The target is a sugar isomerase domain-containing protein from the Terrabacteria group: MMLISQYFDAVEKLIREIREAESEKIVKVAEICADSVAEGGVLHIHDTGHMLNSELVHRAGGLALLTPFSFSLNVNNPNAYREKNPSSVDLTSETVTLALKRSNIKSGDVLFIGSVSGKSKNVVELAIQAREMGVTVVAITSLEYSSRLQSEHPTGKRLYEIADLTIDNHAPYGDAMLEVEGLDVKACPASGLAAACIMWAITAGIIERLLERGLVPTVYRSVNAPGGPEDVRSRQERYKELGY

The starting binder is a nanobody of 126 residues: QVQLVESGGGLVQAGGSLRLSCAASGNTSFFNFMGWYRQTPGSQRELVATILVTGSNFAGNTNYVDSVKGRFTISGDNAKNTVYLQMSSLKPEDTAVYYCNLAGNPYATNERFAYWGQGTQVTVSS

This is the structural model for those sequences.
Amino acid sequence: MMLISQYFDAVEKLIREIREAESEKIVKVAEICADSVAEGGVLHIHDTGHMLNSELVHRAGGLALLTPFSFSLNVNNPNAYREKNPSSVDLTSETVTLALKRSNIKSGDVLFIGSVSGKSKNVVELAIQAREMGVTVVAITSLEYSSRLQSEHPTGKRLYEIADLTIDNHAPYGDAMLEVEGLDVKACPASGLAAACIMWAITAGIIERLLERGLVPTVYRSVNAPGGPEDVRSRQERYKELGY
Amino acid sequence: QVQLVESGGGLVQAGGSLRLSCAASGNTSFFNFMGWYRQTPGSQRELVATILVTGSNFAGNTNYVDSVKGRFTISGDNAKNTVYLQMSSLKPEDTAVYYCNLAGNPYATNERFAYWGQGTQVTVSS
């Protein structure tokens, strides 16, 4: 069978598994998000490389109410004469605390955290601290992959063990879907496509829940259509005023 | 909406065994953990054992509190929508009300994201 055909078969299976196993959870997450937005909350997206802001944020057909959240600390201090400090101080907890303090994230908001492995210190620490501040944390991860990995966090826990809710993206162990004769690794990851599918399904549910409440959410049109830039600016102002 | 009904508790002599059952009805797909907790008067509920629930089966990882490792086993039966706690080598300190739970996070349970059973008493006499 051609690899292209095998890829499409794998994608169809992946989407079917998500629909069959996660639909009711997706509906519940959409309801939670709509409740939050109706009470003045904000929906935040933290992506570790597989739930891209460019897919979800500020695009035609997307909701104005989705907000990216990302942070990093970079220190560049090289010196050829001075030996690097061999003892490193782990500042993960402090970095996450500072990032949350500098953010627009508040109690009552929802934070989506996408990480196929869910094992990194940053991701787990963010989930812990966000929950402590009264944010509902929704994880998008692979339960098959993540549950077979060791956490890098001092608690020994992975993202799916900390979040309030976890949506399984059904990615296989190692993320890649295709076994290919002649390669010593699998190819074609599942996680990006699965995250897009899940998040757009949640978005559709949010729209439905808000409309049922008489709240018309702000959806962007294409900036490239005639009059597009002006229409996008008008919709941005609408969201700024209404919060939906 | 989920209902959890525990059964199998009772009085047993030290060194004996009991099997607790938790039958779930309603939509259990909302959360990924089922587990057993226990509580003595004047104390908070204590996690005993958890099982990761993925889709329609209890195929995931199990975890136990140190005091029951090697003595208790958590398992599930998808066909019956039921989780079990097989308790062996029971000690008087295992005496408690045992609760079944379905939750998003078993370690820091948020009541918004959890369902509880009514509890079943286990009494271990010396």

Residues are numbered sequentially along each chain, without an antibody numbering scheme. Every structure and every effect on binding here comes from computation, and none has been measured.

The site includes a helical stretch of the target carrying Glu24, Lys25, Lys28 and Ile32, another carrying Leu143 and Ser147, and the segment from Lys157 to Leu165, with Arg131 and Thr136 nearby. In the binder's first recognition loop, CDR1, Asn27 and Asn32 make hydrogen bonds, while Phe30, Phe31 and Phe33 supply packing. Leu52 and Thr54 reach the target from CDR2, Asn61 from the framework, and Asn105, Tyr107, Ala108 and Phe113 from CDR3. Each mutant is made from the current lead, the best binder so far, and compared with it.

Problem: Suppose we introduce Asn105→Tyr into the binder. What happens to binding?

Solution: Predicted binding decreases sharply. Asn105, in CDR3, rests against the target's Ile162 and hydrogen-bonds to its backbone. With tyrosine, the binder cannot be placed reliably on the target. The ring may be too large for a spot so close to the target's backbone, and the starting design remains the current lead.

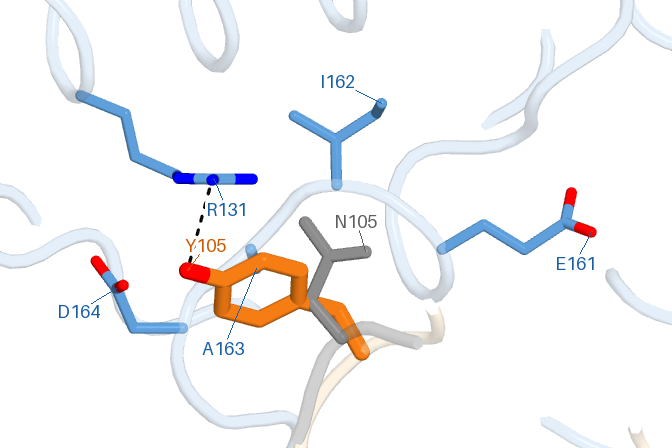
Asn105→Tyr near target Glu161, Ile162 and Ala163, with the old side chain in gray, the new one in orange and target residues in blue. In every panel, a dashed line is a polar contact in that particular model; a bond that most other predictions lack is treated as absent in the text.

Problem: Can you tell me whether Phe113→Tyr compromises binding?

Solution: Yes, predicted binding is badly compromised, and the change is dropped. Phe113, in CDR3, nestles among the target's Ile32, Thr136, Asp164 and Leu165. Tyrosine adds only a hydroxyl, but burying a polar group in largely nonpolar surroundings can be costly. That is only an inference, since this mutant yields no trustworthy bound structure.

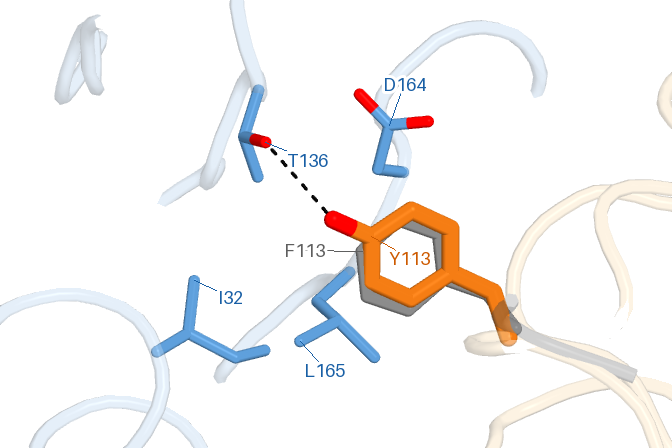
Phe113→Tyr beside target Ile32, Thr136, Asp164 and Leu165.

Problem: Does binding survive Thr54→Ile intact?

Solution: Yes, and it is predicted to improve. Both side chains at this CDR2 position lie against the target's Leu143. Isoleucine keeps threonine's branched shape but replaces the hydroxyl with hydrocarbon, which probably suits a leucine neighbor better. The gain comes even though binder Phe31 loses its packing with target Lys28, and binder Tyr107 with target Glu161. This mutant becomes the current lead.

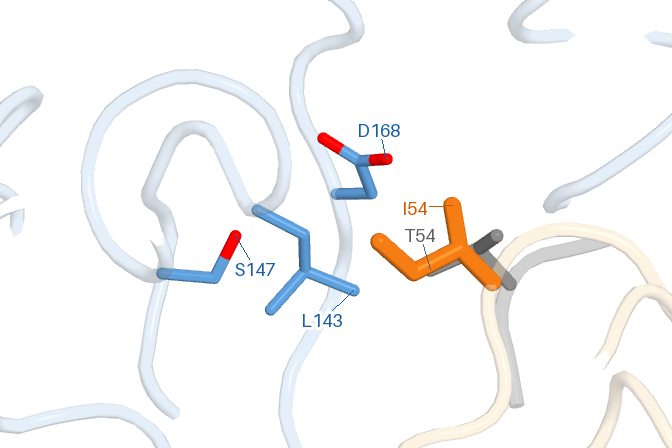
Thr54→Ile with target Leu143, Ser147 and Asp168.

Problem: What happens to binding if we introduce Phe30→Met and Asn105→Ile together?

Solution: Predicted binding falls steeply, so neither is kept. In CDR1, Met30 covers the target's Glu24, Lys25 and Lys28 as phenylalanine does. Ile105 still meets target Glu161 and Ile162, but lacks the hydrogen bonds that the current lead's Asn105 makes to the backbone of Ile162 and Ala163. The binder's Phe31 and Tyr107 also lose packing. The missing hydrogen bonds are a plausible cause, though the two changes cannot be separated.

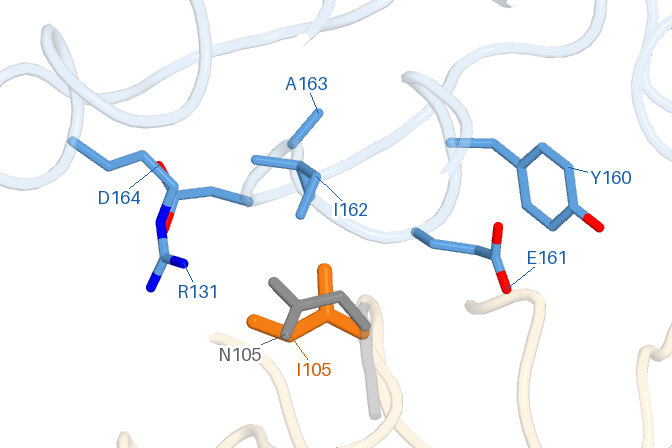
Asn105→Ile beside target Arg131 and the stretch from Tyr160 to Asp164.

Problem: Does Arg112→Asn compromise binding?

Solution: Yes, binding is predicted to weaken, and arginine stays. Arg112, in CDR3, only grazes the target's Lys28 and Ile32, and the shorter asparagine grazes Lys28 alone. Such faint contacts explain little. Arginine's reach may matter, or perhaps its positive charge near the target's Asp35.

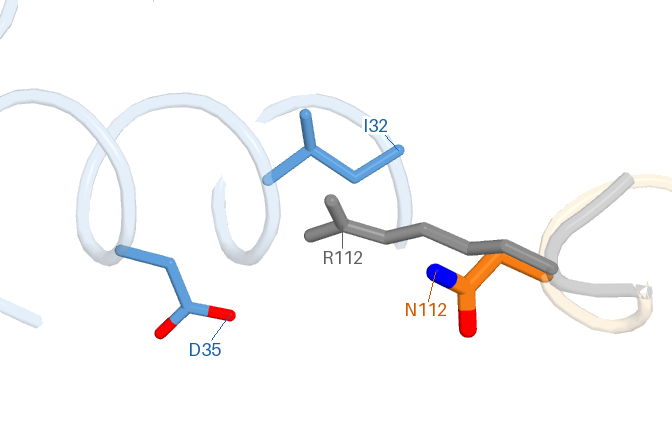
Arg112→Asn with target Ile32 and Asp35.

Problem: With Ile54 now in the binder, does binding survive Phe113→Tyr intact?

Solution: No, predicted binding weakens greatly, and phenylalanine stays. This time there is a bound structure to inspect: the ring keeps the target's Ile32 and Asp164 as neighbors but exchanges Thr136 for Leu165. The hydroxyl may push the ring out of its preferred seat.

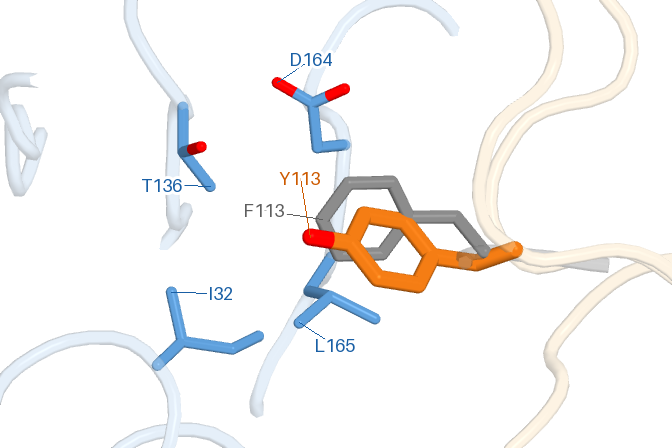
Phe113→Tyr among target Ile32, Thr136, Asp164 and Leu165.

Problem: Suppose we pair Ser29→Ala with Phe33→Leu. What happens to binding?

Solution: Computed binding drops a long way, and both CDR1 changes are discarded. Ser29 merely brushes the target's Ala21 and Lys25, whereas Phe33 presses against its Tyr160 and Glu161. The mutant has no dependable bound arrangement. Losing an aromatic partner for Tyr160 seems the likelier cause, but neither change is tested alone.

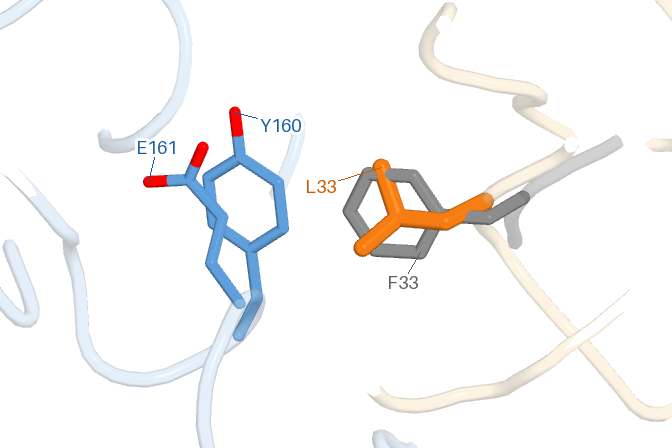
Phe33→Leu next to target Tyr160 and Glu161.

Problem: Would you say that Asn105→Lys with Phe113→Asn compromises binding?

Solution: Yes, severely, according to the prediction, so the current lead stands. Asn105 bonds to the backbone of target Ile162 and Ala163, and Phe113 sits against target Ile32, Thr136 and Asp164. Their replacements cannot be located with confidence. A long charged chain at the first position and a small polar one at the second could each disturb CDR3's fit.

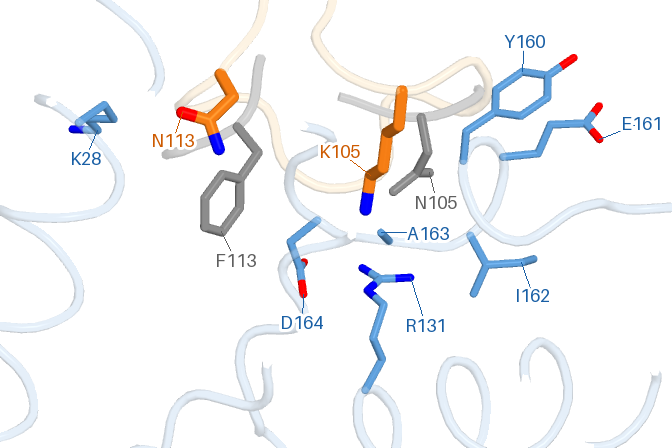
Asn105→Lys and Phe113→Asn with target Lys28, Arg131 and Tyr160 through Asp164.

Problem: Does binding come through Gly104→Trp intact?

Solution: No, it is predicted to weaken, and glycine stays. Gly104, in CDR3, skims the target's Tyr160, Ala163 and Asp164, while tryptophan packs against its Lys25, Lys28 and Leu165. But binder Asn27 loses its hydrogen bond to target Glu24, and binder Phe30 and Phe31 lose target Lys28 and Leu165 respectively. The large ring appears to win its contacts by displacing CDR1.

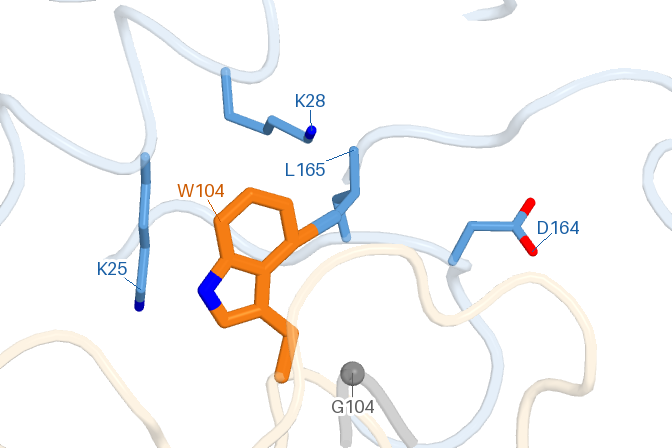
Gly104→Trp with target Lys25, Lys28, Asp164 and Leu165.

Problem: What happens to binding if we introduce Phe113→Asn alone?

Solution: Predicted binding decreases greatly, and the change is rejected. Where phenylalanine fits against the target's Ile32, Thr136 and Asp164, asparagine makes only glancing contact with Arg131 and Asp164. Taken with the tyrosine mutants, this suggests that the position needs both bulk and a nonpolar tip.

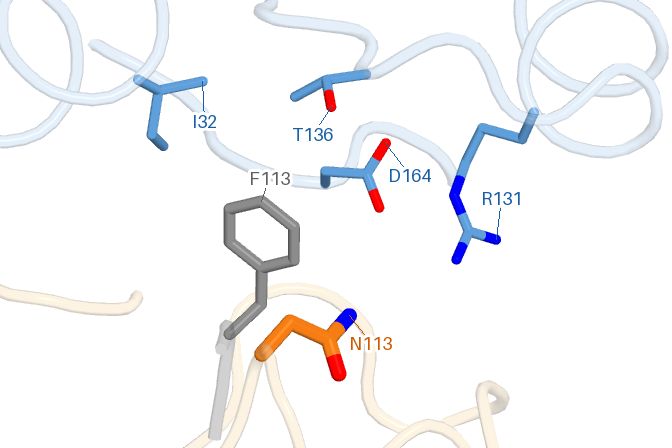
Phe113→Asn near target Ile32, Arg131, Thr136 and Asp164.

Problem: Can you tell me whether Gly104→Asp with Tyr107→Ile compromises binding?

Solution: Yes, modelled binding is much weaker, and neither CDR3 change is kept. Unlike glycine, Asp104 forms a salt bridge with the target's Lys25, leans on Leu165 and hydrogen-bonds to the backbone of Thr166. However, Ile107 gives up tyrosine's hydrogen bond and packing with target Lys157, and scarcely reaches Glu161 and Ile162. The binder's Phe31, Asn105 and Phe113 also lose packing. Either change could be responsible, and a new salt bridge evidently does not guarantee a net gain.

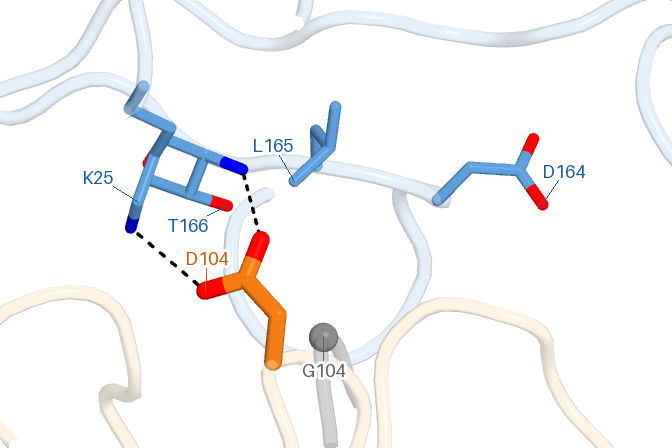
Gly104→Asp with target Lys25, Asp164, Leu165 and Thr166.

Problem: Does binding survive Ala108→Ser intact?

Solution: Yes, predicted binding is about the same. In the current lead, Ala108 of CDR3 has no consistent contact with the target, while serine hydrogen-bonds to target Arg131. That bond may do little more than replace bonds to water. With no clear gain, alanine stays.

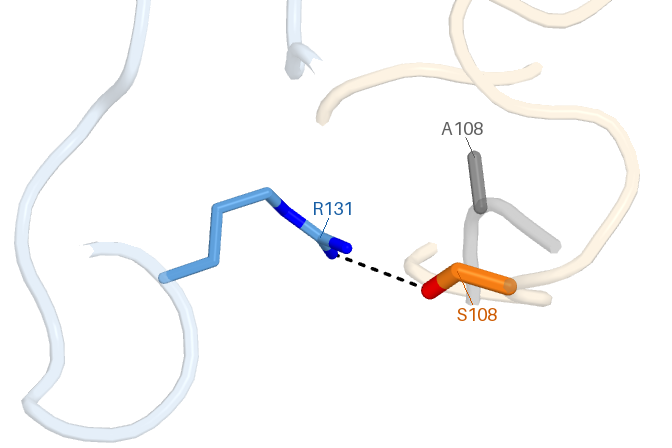
Ala108→Ser beside target Arg131.

Problem: Suppose we combine Gly104→Trp and Asn105→Val. What happens to binding?

Solution: Predicted binding decreases sharply, and the pair is set aside. No reliable complex emerges, so the new contacts are unknown. Trp104 is already unfavorable alone, and valine's side chain cannot reproduce Asn105's hydrogen bonds to the target backbone, which may add to the cost.

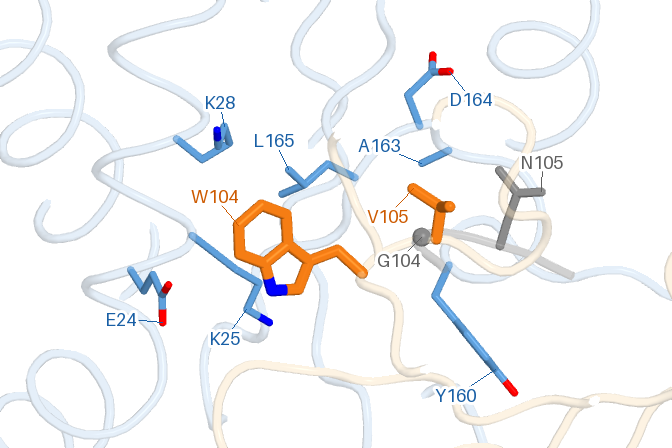
Gly104→Trp and Asn105→Val with target residues including Lys25, Lys28, Tyr160 and Leu165.

Problem: Do Phe33→Gly and Ile54→Ser together compromise binding?

Solution: Yes, the predicted loss is large, and the current lead is unchanged. Glycine removes the ring that lies on the target's Tyr160 and Glu161, and serine shrinks the hydrophobic partner of target Leu143 to a small polar group. The mutant's placement is too uncertain to read, but both losses plausibly contribute.

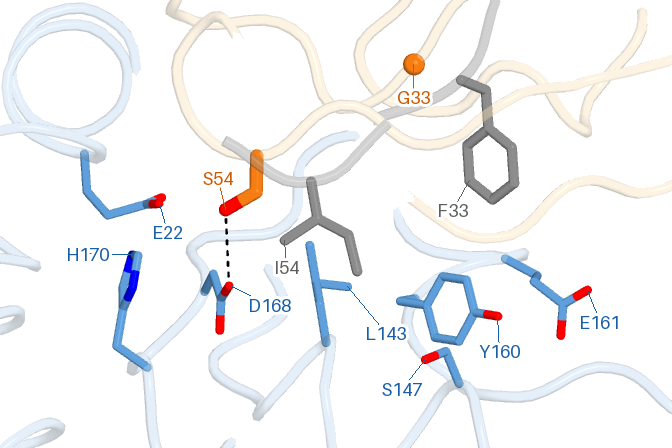
Phe33→Gly and Ile54→Ser with target residues including Leu143, Ser147, Tyr160 and Glu161.

Problem: Does binding survive Phe30→Ile together with Asn105→Ser?

Solution: Yes, and predicted binding improves. Ile30 keeps phenylalanine's contacts with the target's Glu24, Lys25 and Lys28. Ser105 lets go of target Ile162 but retains the packing with Glu161 and the hydrogen bond to the backbone of Ala163. Elsewhere, binder Phe31 regains target Lys28, binder Ala108 settles against target Asp164, and binder Tyr107 shifts its packing from target Lys157 to Ile162. Smaller side chains may let the loops seat more closely, although neither change can be credited alone. Both are carried into the new current lead.

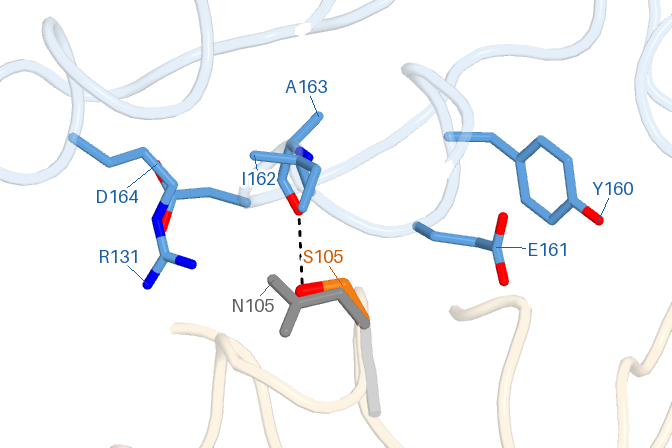
Asn105→Ser with target Arg131 and Tyr160 through Asp164.

Problem: What happens to binding if we introduce Ala108→Ser and Arg112→Asn?

Solution: Predicted binding falls steeply, and neither is kept. In the current lead, Ala108 rests on target Asp164, while Arg112 lies against target Ile32 and uses its own backbone to hydrogen-bond to target Lys28. Ser108 only brushes the target's Arg131 and Asp164, and Asn112 holds no lasting contact. The binder's Ile30, Phe31 and Ser105 lose some packing too. New contacts from Ser105 to the backbone of target Glu161, and from Tyr107 to target Lys157, apparently fail to compensate. Arg112→Asn is unfavorable alone in the earlier lead, but Ala108 now has a contact to lose, so both may contribute.

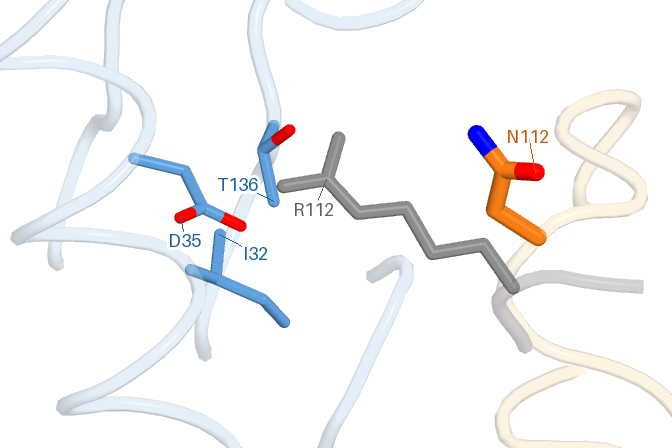
Arg112→Asn near target Ile32, Asp35 and Thr136.

The best design overall carries Phe30→Ile, Thr54→Ile and Asn105→Ser. Its interface is modelled with confidence, and its predicted binding is far better than that of the starting nanobody.

Its sequence is: QVQLVESGGGLVQAGGSLRLSCAASGNTSIFNFMGWYRQTPGSQRELVATILVIGSNFAGNTNYVDSVKGRFTISGDNAKNTVYLQMSSLKPEDTAVYYCNLAGSPYATNERFAYWGQGTQVTVSS

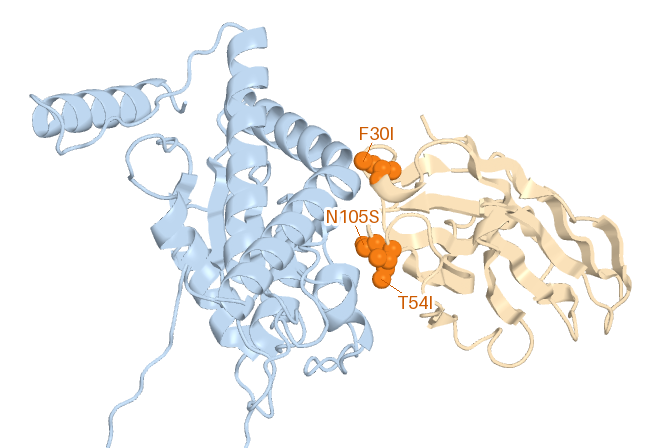
The whole final complex, with the target in pale blue, the binder in pale orange and the side chains that differ from the start as orange spheres.

What, then, does this target want from a binder? The predictions favor well-fitted nonpolar side chains: Phe113 against the target's Ile32, Thr136 and Asp164, and Ile54 against its Leu143. Evidence from paired changes also supports keeping Phe33 on target Tyr160 and Glu161, and allows isoleucine at binder position 30, along the helix bearing target Lys28.

In CDR3, they favor a small polar residue at position 105, serine or asparagine, that can hydrogen-bond to the target backbone around Ala163. They also favor leaving glycine at 104 and arginine at 112. They argue against tyrosine or asparagine at 113, tryptophan at 104 and, with less certainty where changes are paired, bulky or nonpolar residues at 105. A new contact should be weighed against those it disturbs, since the mutants predicted to improve here refine positions that already touch the target.